Nanobody substitutions at the interface with Prp

The target is the ribosomal processing cysteine protease Prp from Bacillota.

Target sequence: MTSVQFISFAGRLIGFEAWDHTGYAPAGKDIVCAGVSTLVQTTVLGLEKLIGIKVTVNQEKKTGHFYCRIASNTEEEKQVQADFVLHLTYLGLQQIATEYKDYVRVSIKEVEKNEV

Starting nanobody, numbered sequentially along the chain: QVQLVETGGGLVQPGGSLRLSCTASGFTFSTSSMNWVRQAPGKGLEWLSGISAYNGITYYADSVKGRFTISRDNAKNTLYLQMNSLQPDDTAVYFCAKVGPIDYDEDFFSDYSIWGQGTQVTVSS

Modelled complex:
């Protein structure tokens, strides 16, 4: 089961962390894994290429770990746009989790500054 | 004149309800991300809830999720907080605030560009 946790700060989404594999099917045939991977990779592209916001990205393919966080000290307009894009991904992942509930779990966690 | 004015605070019994209002003036309210924040006696600021600038997406702290509801009326430049199932530990001064540029390296207070004066909510058994 893949877990995806979105990180909220001051009521804005600022990133997400994902871990584990879906376990739906073998590598190369796992349509659930493909859907999740497409959404999270497209999210990073949208943040970087459309909004022009700097992001921190870490990935460990062995563990299914993926980490994305928007940079600190970003102008308000870009933070608001990033919040919208991250929320879109959250909605898309919730739809996958509804259909494949044994394979994907999605949540939002509000964090404090010392946890960022 | 940029201003946020909270109203609707008061004394309520445990289990009771209150609705707070926050009227904005001097800035474009409809494009602003707005939060509710409280400060209990002798405590620091606690973020409670936020509502996004664009399509009214709402966020809640775990401590108030399911009990509090944030909403906005852009035509009236007004932010609301409906508070249900109030308990003594909800006693605080409640502020509305406009979210400004967030900076992870600064203190919590710096993330808000406009603050109201606050309204007192007291829940007494």
């Amino acid at each position: 089961m893949t877990s995806v946790q979105f990180i909220s700060f001051a009521g804005r989404l600022i990133g997400f962390e994902a871990w584990d594999h879906t376990g739906y099917a073998p590598a190369g045939k796992d349509i659930v894994c493909a859907g999740v991977s497409t959404l999270v990779q497209t999210t990073v592209l949208g943040l970087e290429k459309l909004i022009g916001i700097k992001v921190t990205v870490n990935q460990e393919k062995k563990t299914g770990h993926f980490y994305c966080r928007i940079a600190s000290n970003t102008e308000e307009e870009k933070q608001v746009q990033a919040d919208f894009v991250l929320h879109l991904t959250y909605l898309g992942l919730q739809q996958i989790a509804t259909e494949y509930k044994d394979y994907v779990r999605v949540s939002i966690k509000e964090v404090e500054k010392n946890e960022v | 004149q940029v201003q946020l004015v909270e109203t609707g605070g008061g004394l309520v019994q445990p289990g009771g309800s209150l609705r707070l209002s926050c009227t904005a003036s001097g800035f474009t309210f409809s494009t602003s991300s707005m939060n509710w924040v409280r400060q209990a006696p002798g405590k620091g600021l606690e973020w409670l809830s936020g509502i996004s600038a664009y399509n009214g997406i709402t966020y809640y702290a775990d401590s108030v999720k399911g009990r509090f509801t944030i909403s906005r009326d852009n035509a009236k430049n007004t932010l609301y907080l409906q508070m249900n199932s109030l308990q003594p530990d909800d006693t605080a001064v409640y502020f509305c605030a406009k979210v400004g540029p967030i900076d992870y390296d600064e203190d919590f207070f710096s993330d808000y560009s406009i603050w109201g004066q606050g309204t007192q909510v007291t829940v007494s058994s």

All structures and binding effects described here are computed, not measured.

1. The first mutant combines Ile102Val and Phe108Glu in the nanobody's CDR3 loop. Ile102 lies against target Phe9 and Arg12 and hydrogen-bonds through its backbone to target Gln79, while Phe108 grazes target Lys113. The mutant underperforms in silico, so the start remains the best design so far. No reliable pose emerges. Both substitutions remove hydrophobic surface, but their effects cannot be separated.

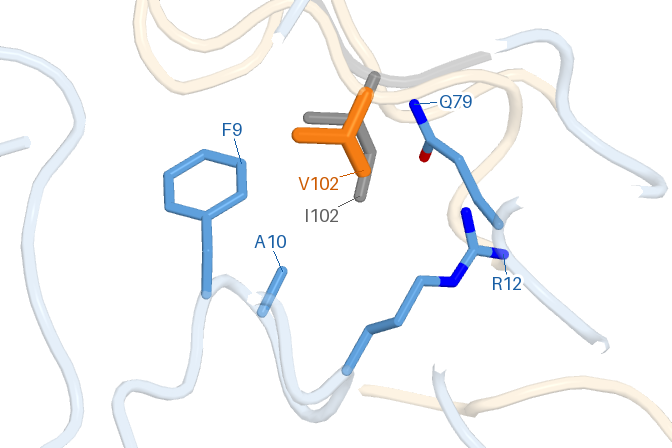
Ile102Val beside target Phe9, Arg12 and Gln79, with the old side chain gray, the new one orange and target residues blue. Here and below, any dashes link polar atoms that lie close in one sampled model; the text goes by what most predictions agree on, which may be fewer bonds.

2. Tyr104Asn and Asp111Pro also alter CDR3. Tyr104 contacts target Ile14, Ser72 and Val116 and hydrogen-bonds to Ile70 and Ser72; binder Asp111 touches target Phe9 and forms a salt bridge with Lys113. The modelled interface deteriorates, and the pair is dropped. The pose is uncertain, but either losing the ring or constraining the backbone could be responsible.

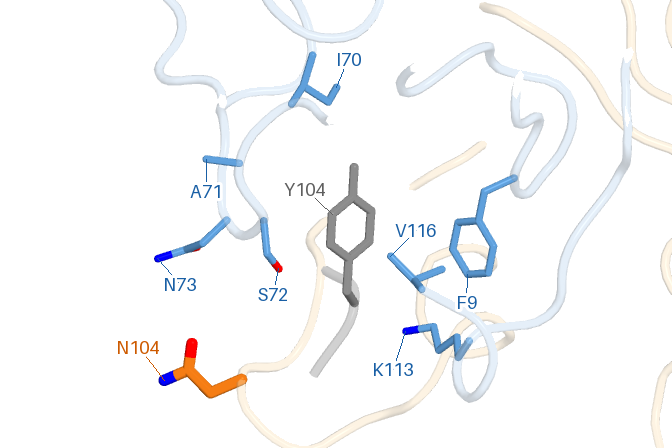
Tyr104Asn laid onto the earlier design's pose, near target Ile70, Ser72 and Val116.

3. Val99Asn and Pro101Lys replace CDR3 residues that rest against target Arg12 and Glu76, respectively. This mutant underperforms the start in silico and is set aside. It cannot be placed with confidence. Although lysine could in principle pair with the glutamate, the original nonpolar contacts or loop shape may matter more.

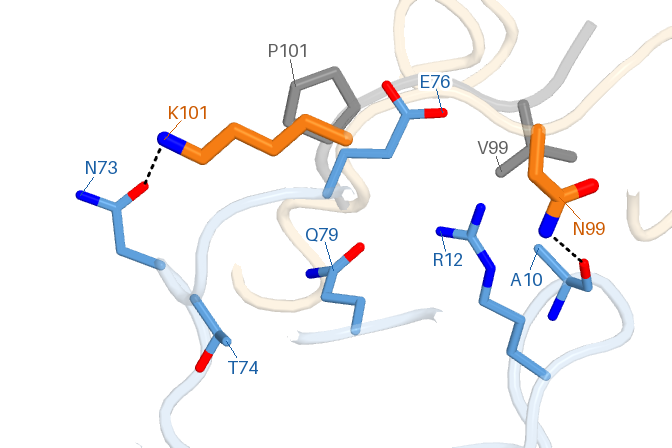
Val99Asn and Pro101Lys with target Arg12, Glu76 and Gln79.

4. Ile102Gln puts an amide where the binder meets target Phe9 and Arg12. The modelled interface deteriorates, so isoleucine stays. The new contacts are unresolved, but a flexible polar group plausibly suits the phenyl ring and the arginine's hydrocarbon stem less well.

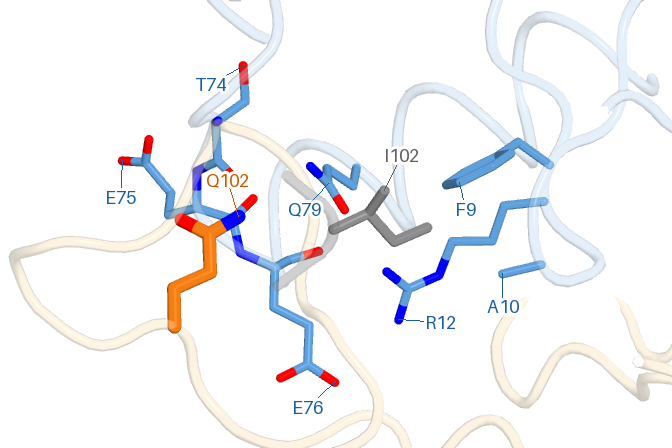
Ile102Gln overlaid on the earlier design's pose, near target Phe9, Arg12 and Gln79.

5. Val99Arg lengthens and charges a side chain that touches target Arg12. In silico, the mutant underperforms and is not kept. No dependable pose is available, though repulsion between the two arginines is a reasonable explanation.

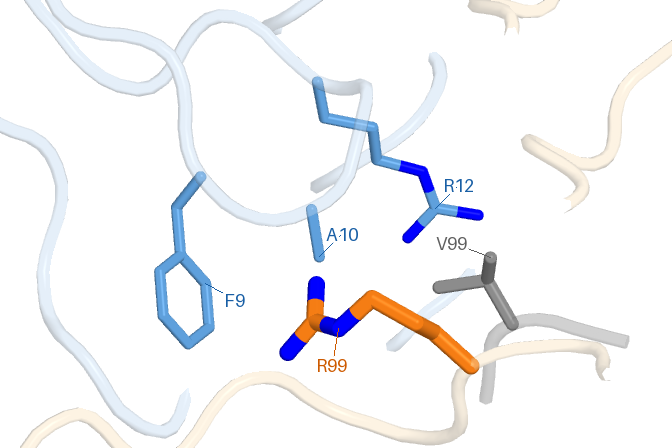
Val99Arg beside target Phe9, Ala10 and Arg12.

6. Tyr104Thr keeps a hydroxyl but removes the ring lying against target Ile14, Ser72 and Val116. The modelled interface deteriorates, and tyrosine is retained. The mutant's placement is uncertain; threonine is probably too short to cover this patch or reach the backbone of target Ile70.

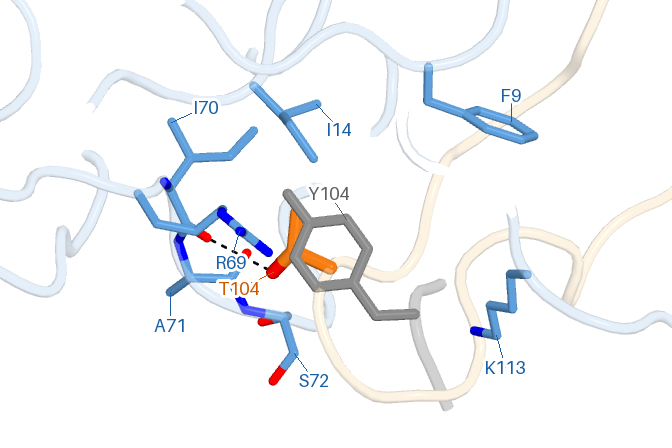
Tyr104Thr among target Ile14, Ile70 and Ser72.

7. Ile102Trp brings a large aromatic group to the contact with target Phe9 and Arg12. It underperforms in silico, leaving the start in place, and yields no trustworthy pose. Taken with the valine and glutamine mutants, this suggests that the site needs isoleucine's size and shape as well as its hydrophobicity.

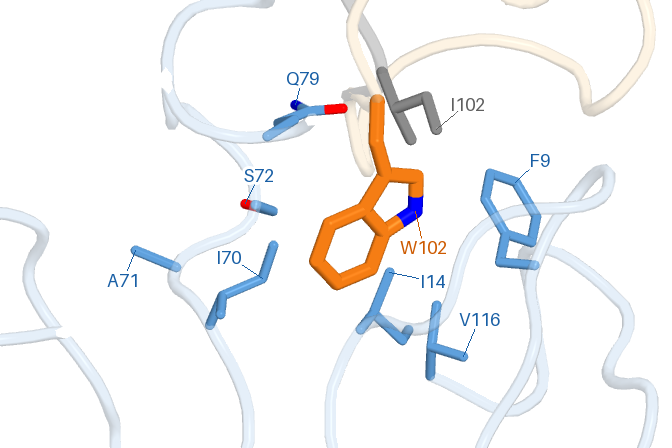
Ile102Trp with target Phe9, Ile14, Ser72 and Gln79.

8. Tyr54Phe in CDR2 accompanies Asp111Asn in CDR3. Tyr54 only brushes target Val80, while Asp111 contacts target Phe9 and pairs with Lys113. The modelled interface improves greatly, making this the best design so far. Phe54 settles against target Phe84, and Asn111 keeps the Phe9 contact without the salt bridge. Binder Phe108 gains contacts with target Phe9, Ala10 and Glu112, while binder Asp103 and Asp107 lose backbone hydrogen bonds to target Lys113. Better aromatic packing may outweigh the lost polar contacts, but neither substitution can be credited alone.

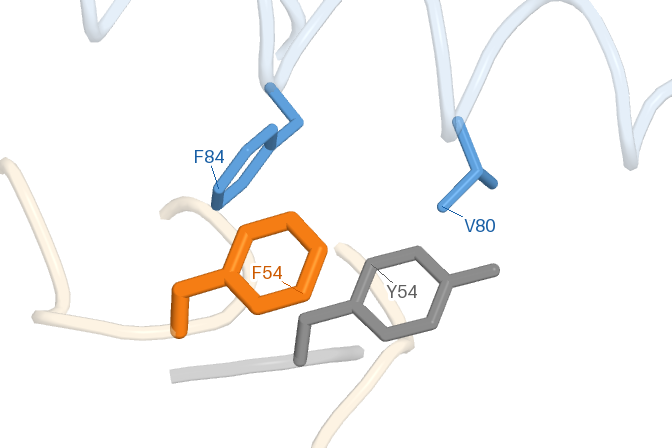
Tyr54Phe beside target Val80 and Phe84.

9. Asp105Thr removes a charge from a CDR3 residue at the margin of target Ser72. The modelled interface is essentially unchanged, and the substitution is not carried forward. Threonine makes the same glancing contact, so this side chain probably contributes little.

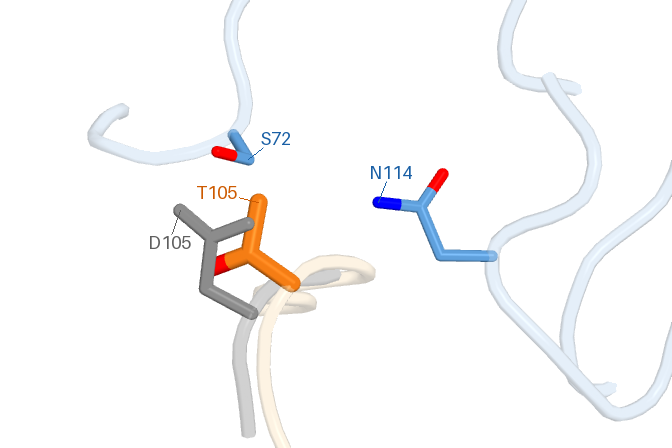
Asp105Thr near target Ser72 and Asn114.

10. Ser33Arg enlarges a CDR1 residue that lightly touches target Ala10, Gly11, Arg12 and Asp83. The mutant underperforms severely in silico and is discarded. No convincing pose is found. Arginine might have paired with the aspartate, but there is probably too little room beside the target loop.

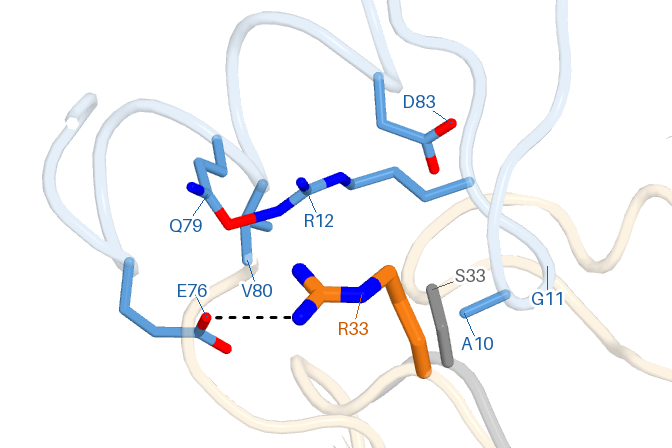
Ser33Arg among target Ala10, Gly11, Arg12 and Asp83.

11. Asn35Trp replaces a CDR1 residue that sits against target Ala10 and hydrogen-bonds to its backbone. The modelled interface deteriorates sharply, so asparagine stays. The resulting geometry is uncertain, but the bulky indole likely sacrifices that bond and crowds the loop.

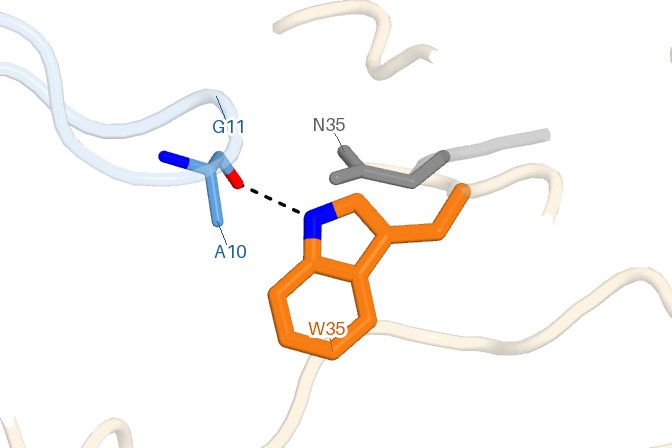
Asn35Trp next to target Ala10 and Gly11.

12. Val99Leu adds one carbon to a residue that now contacts target Ala10 and Arg12. The mutant far outperforms the best design so far in silico and takes its place. Leucine touches both residues and also reaches target Phe9. Binder Ser33 gains a hydrogen bond to the target's Ala10 backbone and a contact with Gly11, and binder Phe54 reaches target His87, although binder Phe108 leaves target Glu112. Leucine seems to fill the space better than valine, without the polarity of asparagine or arginine.

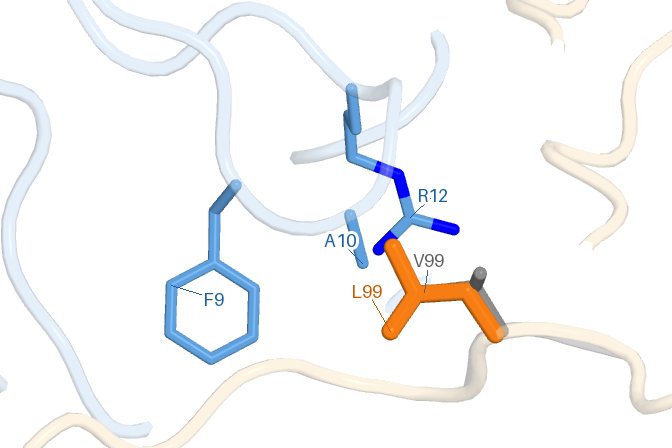
Val99Leu beside target Phe9, Ala10 and Arg12.

13. Ser52Asp and Tyr59Phe both alter CDR2. Ser52 skims target Gly11 and His87; Tyr59 lies across target Ser8, Gly11, Ile108 and Glu110 and hydrogen-bonds to Ser8. The modelled interface deteriorates, and neither is kept. Asp52 forms a hydrogen bond to target His87 but sits close to the like charge of Asp83, while binder Phe59 preserves the packing and loses the Ser8 bond. The repulsion, the missing hydroxyl or both could explain the result.

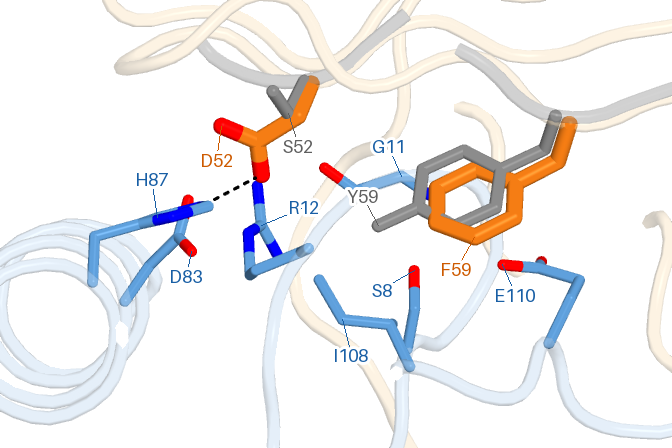
Ser52Asp and Tyr59Phe with target Ser8, Asp83, His87 and Ile108.

14. Phe109Val shrinks a CDR3 residue that has no persistent contact with the target. This mutant underperforms by a wide margin in silico and is dropped. Valine makes no steady contact either, so direct interactions do not explain the result. Contacts shift elsewhere: among other changes, binder Ser33 loses its hold on target Ala10 and Gly11, and binder Phe54 leaves target His87. The ring may support the loop's shape from within the nanobody.

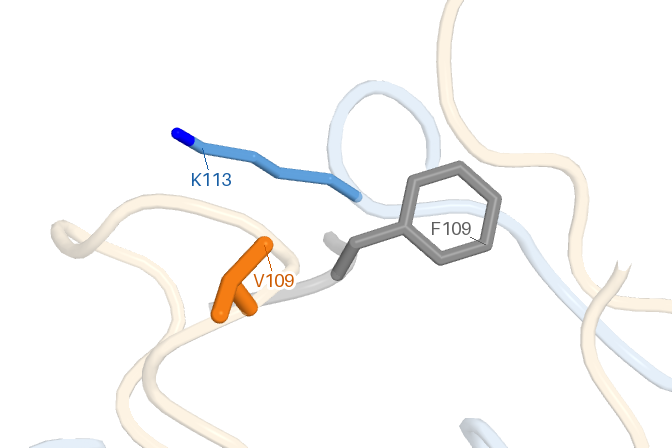
Phe109Val shown with target Lys113.

15. Gly100Pro changes a CDR3 residue whose backbone hydrogen-bonds to target Arg12. The modelled interface deteriorates greatly, and glycine is retained. The mutant has no well-defined pose; proline may prevent the backbone conformation that this bond requires.

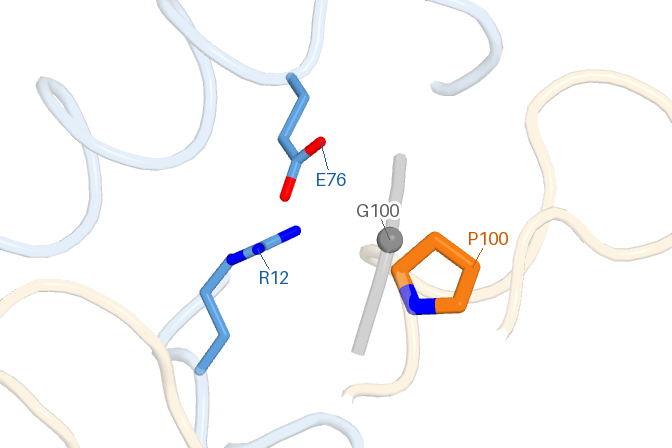
Gly100Pro superimposed on the earlier design's pose, near target Arg12 and Glu76.

16. Tyr112Phe removes the hydroxyl from a CDR3 ring in faint contact with target Ala10. The mutant outperforms its parent in silico and becomes the best design so far. Phe112 now rests against the alanine, probably because a wholly nonpolar ring fits more comfortably beside its methyl group.

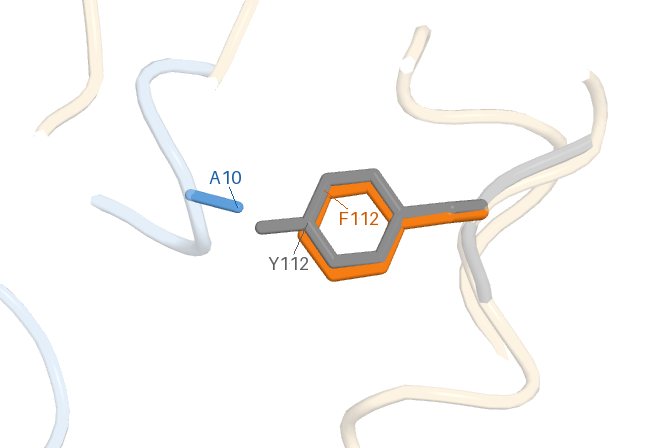
Tyr112Phe beside target Ala10.

17. Phe108Asp puts a carboxylate in place of the CDR3 ring covering target Phe9, Ala10 and Lys113. The modelled interface deteriorates steeply, so phenylalanine stays. Asp108 still touches Phe9 and Lys113, but loses Ala10 and forms no salt bridge. Binder Ser33 gains a hydrogen bond to the backbone of target Gly11, which apparently cannot make up for the lost hydrophobic cover.

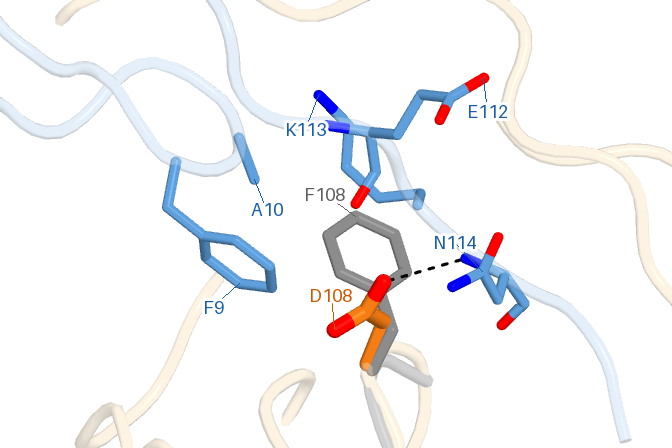
Phe108Asp among target Phe9, Ala10 and Lys113.

The best design overall is mutant 16, which carries Tyr54Phe, Val99Leu, Asp111Asn and Tyr112Phe. It far outperforms the start in silico, and its interface is predicted with confidence.

Final sequence: QVQLVETGGGLVQPGGSLRLSCTASGFTFSTSSMNWVRQAPGKGLEWLSGISAFNGITYYADSVKGRFTISRDNAKNTLYLQMNSLQPDDTAVYFCAKLGPIDYDEDFFSNFSIWGQGTQVTVSS

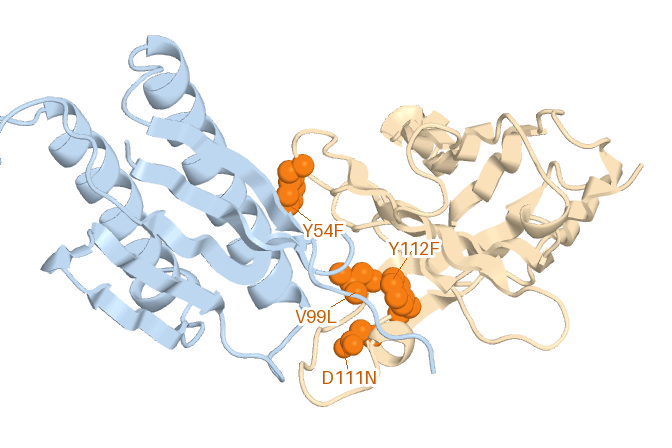
The whole final complex, with the target pale blue, the nanobody pale orange and side chains that differ from the start as orange spheres.

The predictions favor a binder that encloses the target segment from Phe9 to Arg12 with closely fitted, mostly nonpolar side chains. Binder Leu99, Ile102, Phe108 and Phe112 provide this cover, joined by a neutral Asn111, while the small polar Ser33 and Asn35 hydrogen-bond to the backbone of target Ala10. Around this core, binder Tyr104 supplies a ring for target Ile14 and a hydroxyl for the Ile70 backbone. Binder Phe54 meets the target helix at Phe84 and His87, and binder Tyr59 lies across target Ser8 and Ile108.

The predictions also favor keeping binder Gly100 and Phe109, probably for the shape of CDR3. They disfavor bulky residues at binder positions 33 and 35, polar or charged replacements at 99, 102 and 108, an oversized side chain at 102 and a short one at 104. Less certainly, they argue against placing an acidic group beside target Asp83.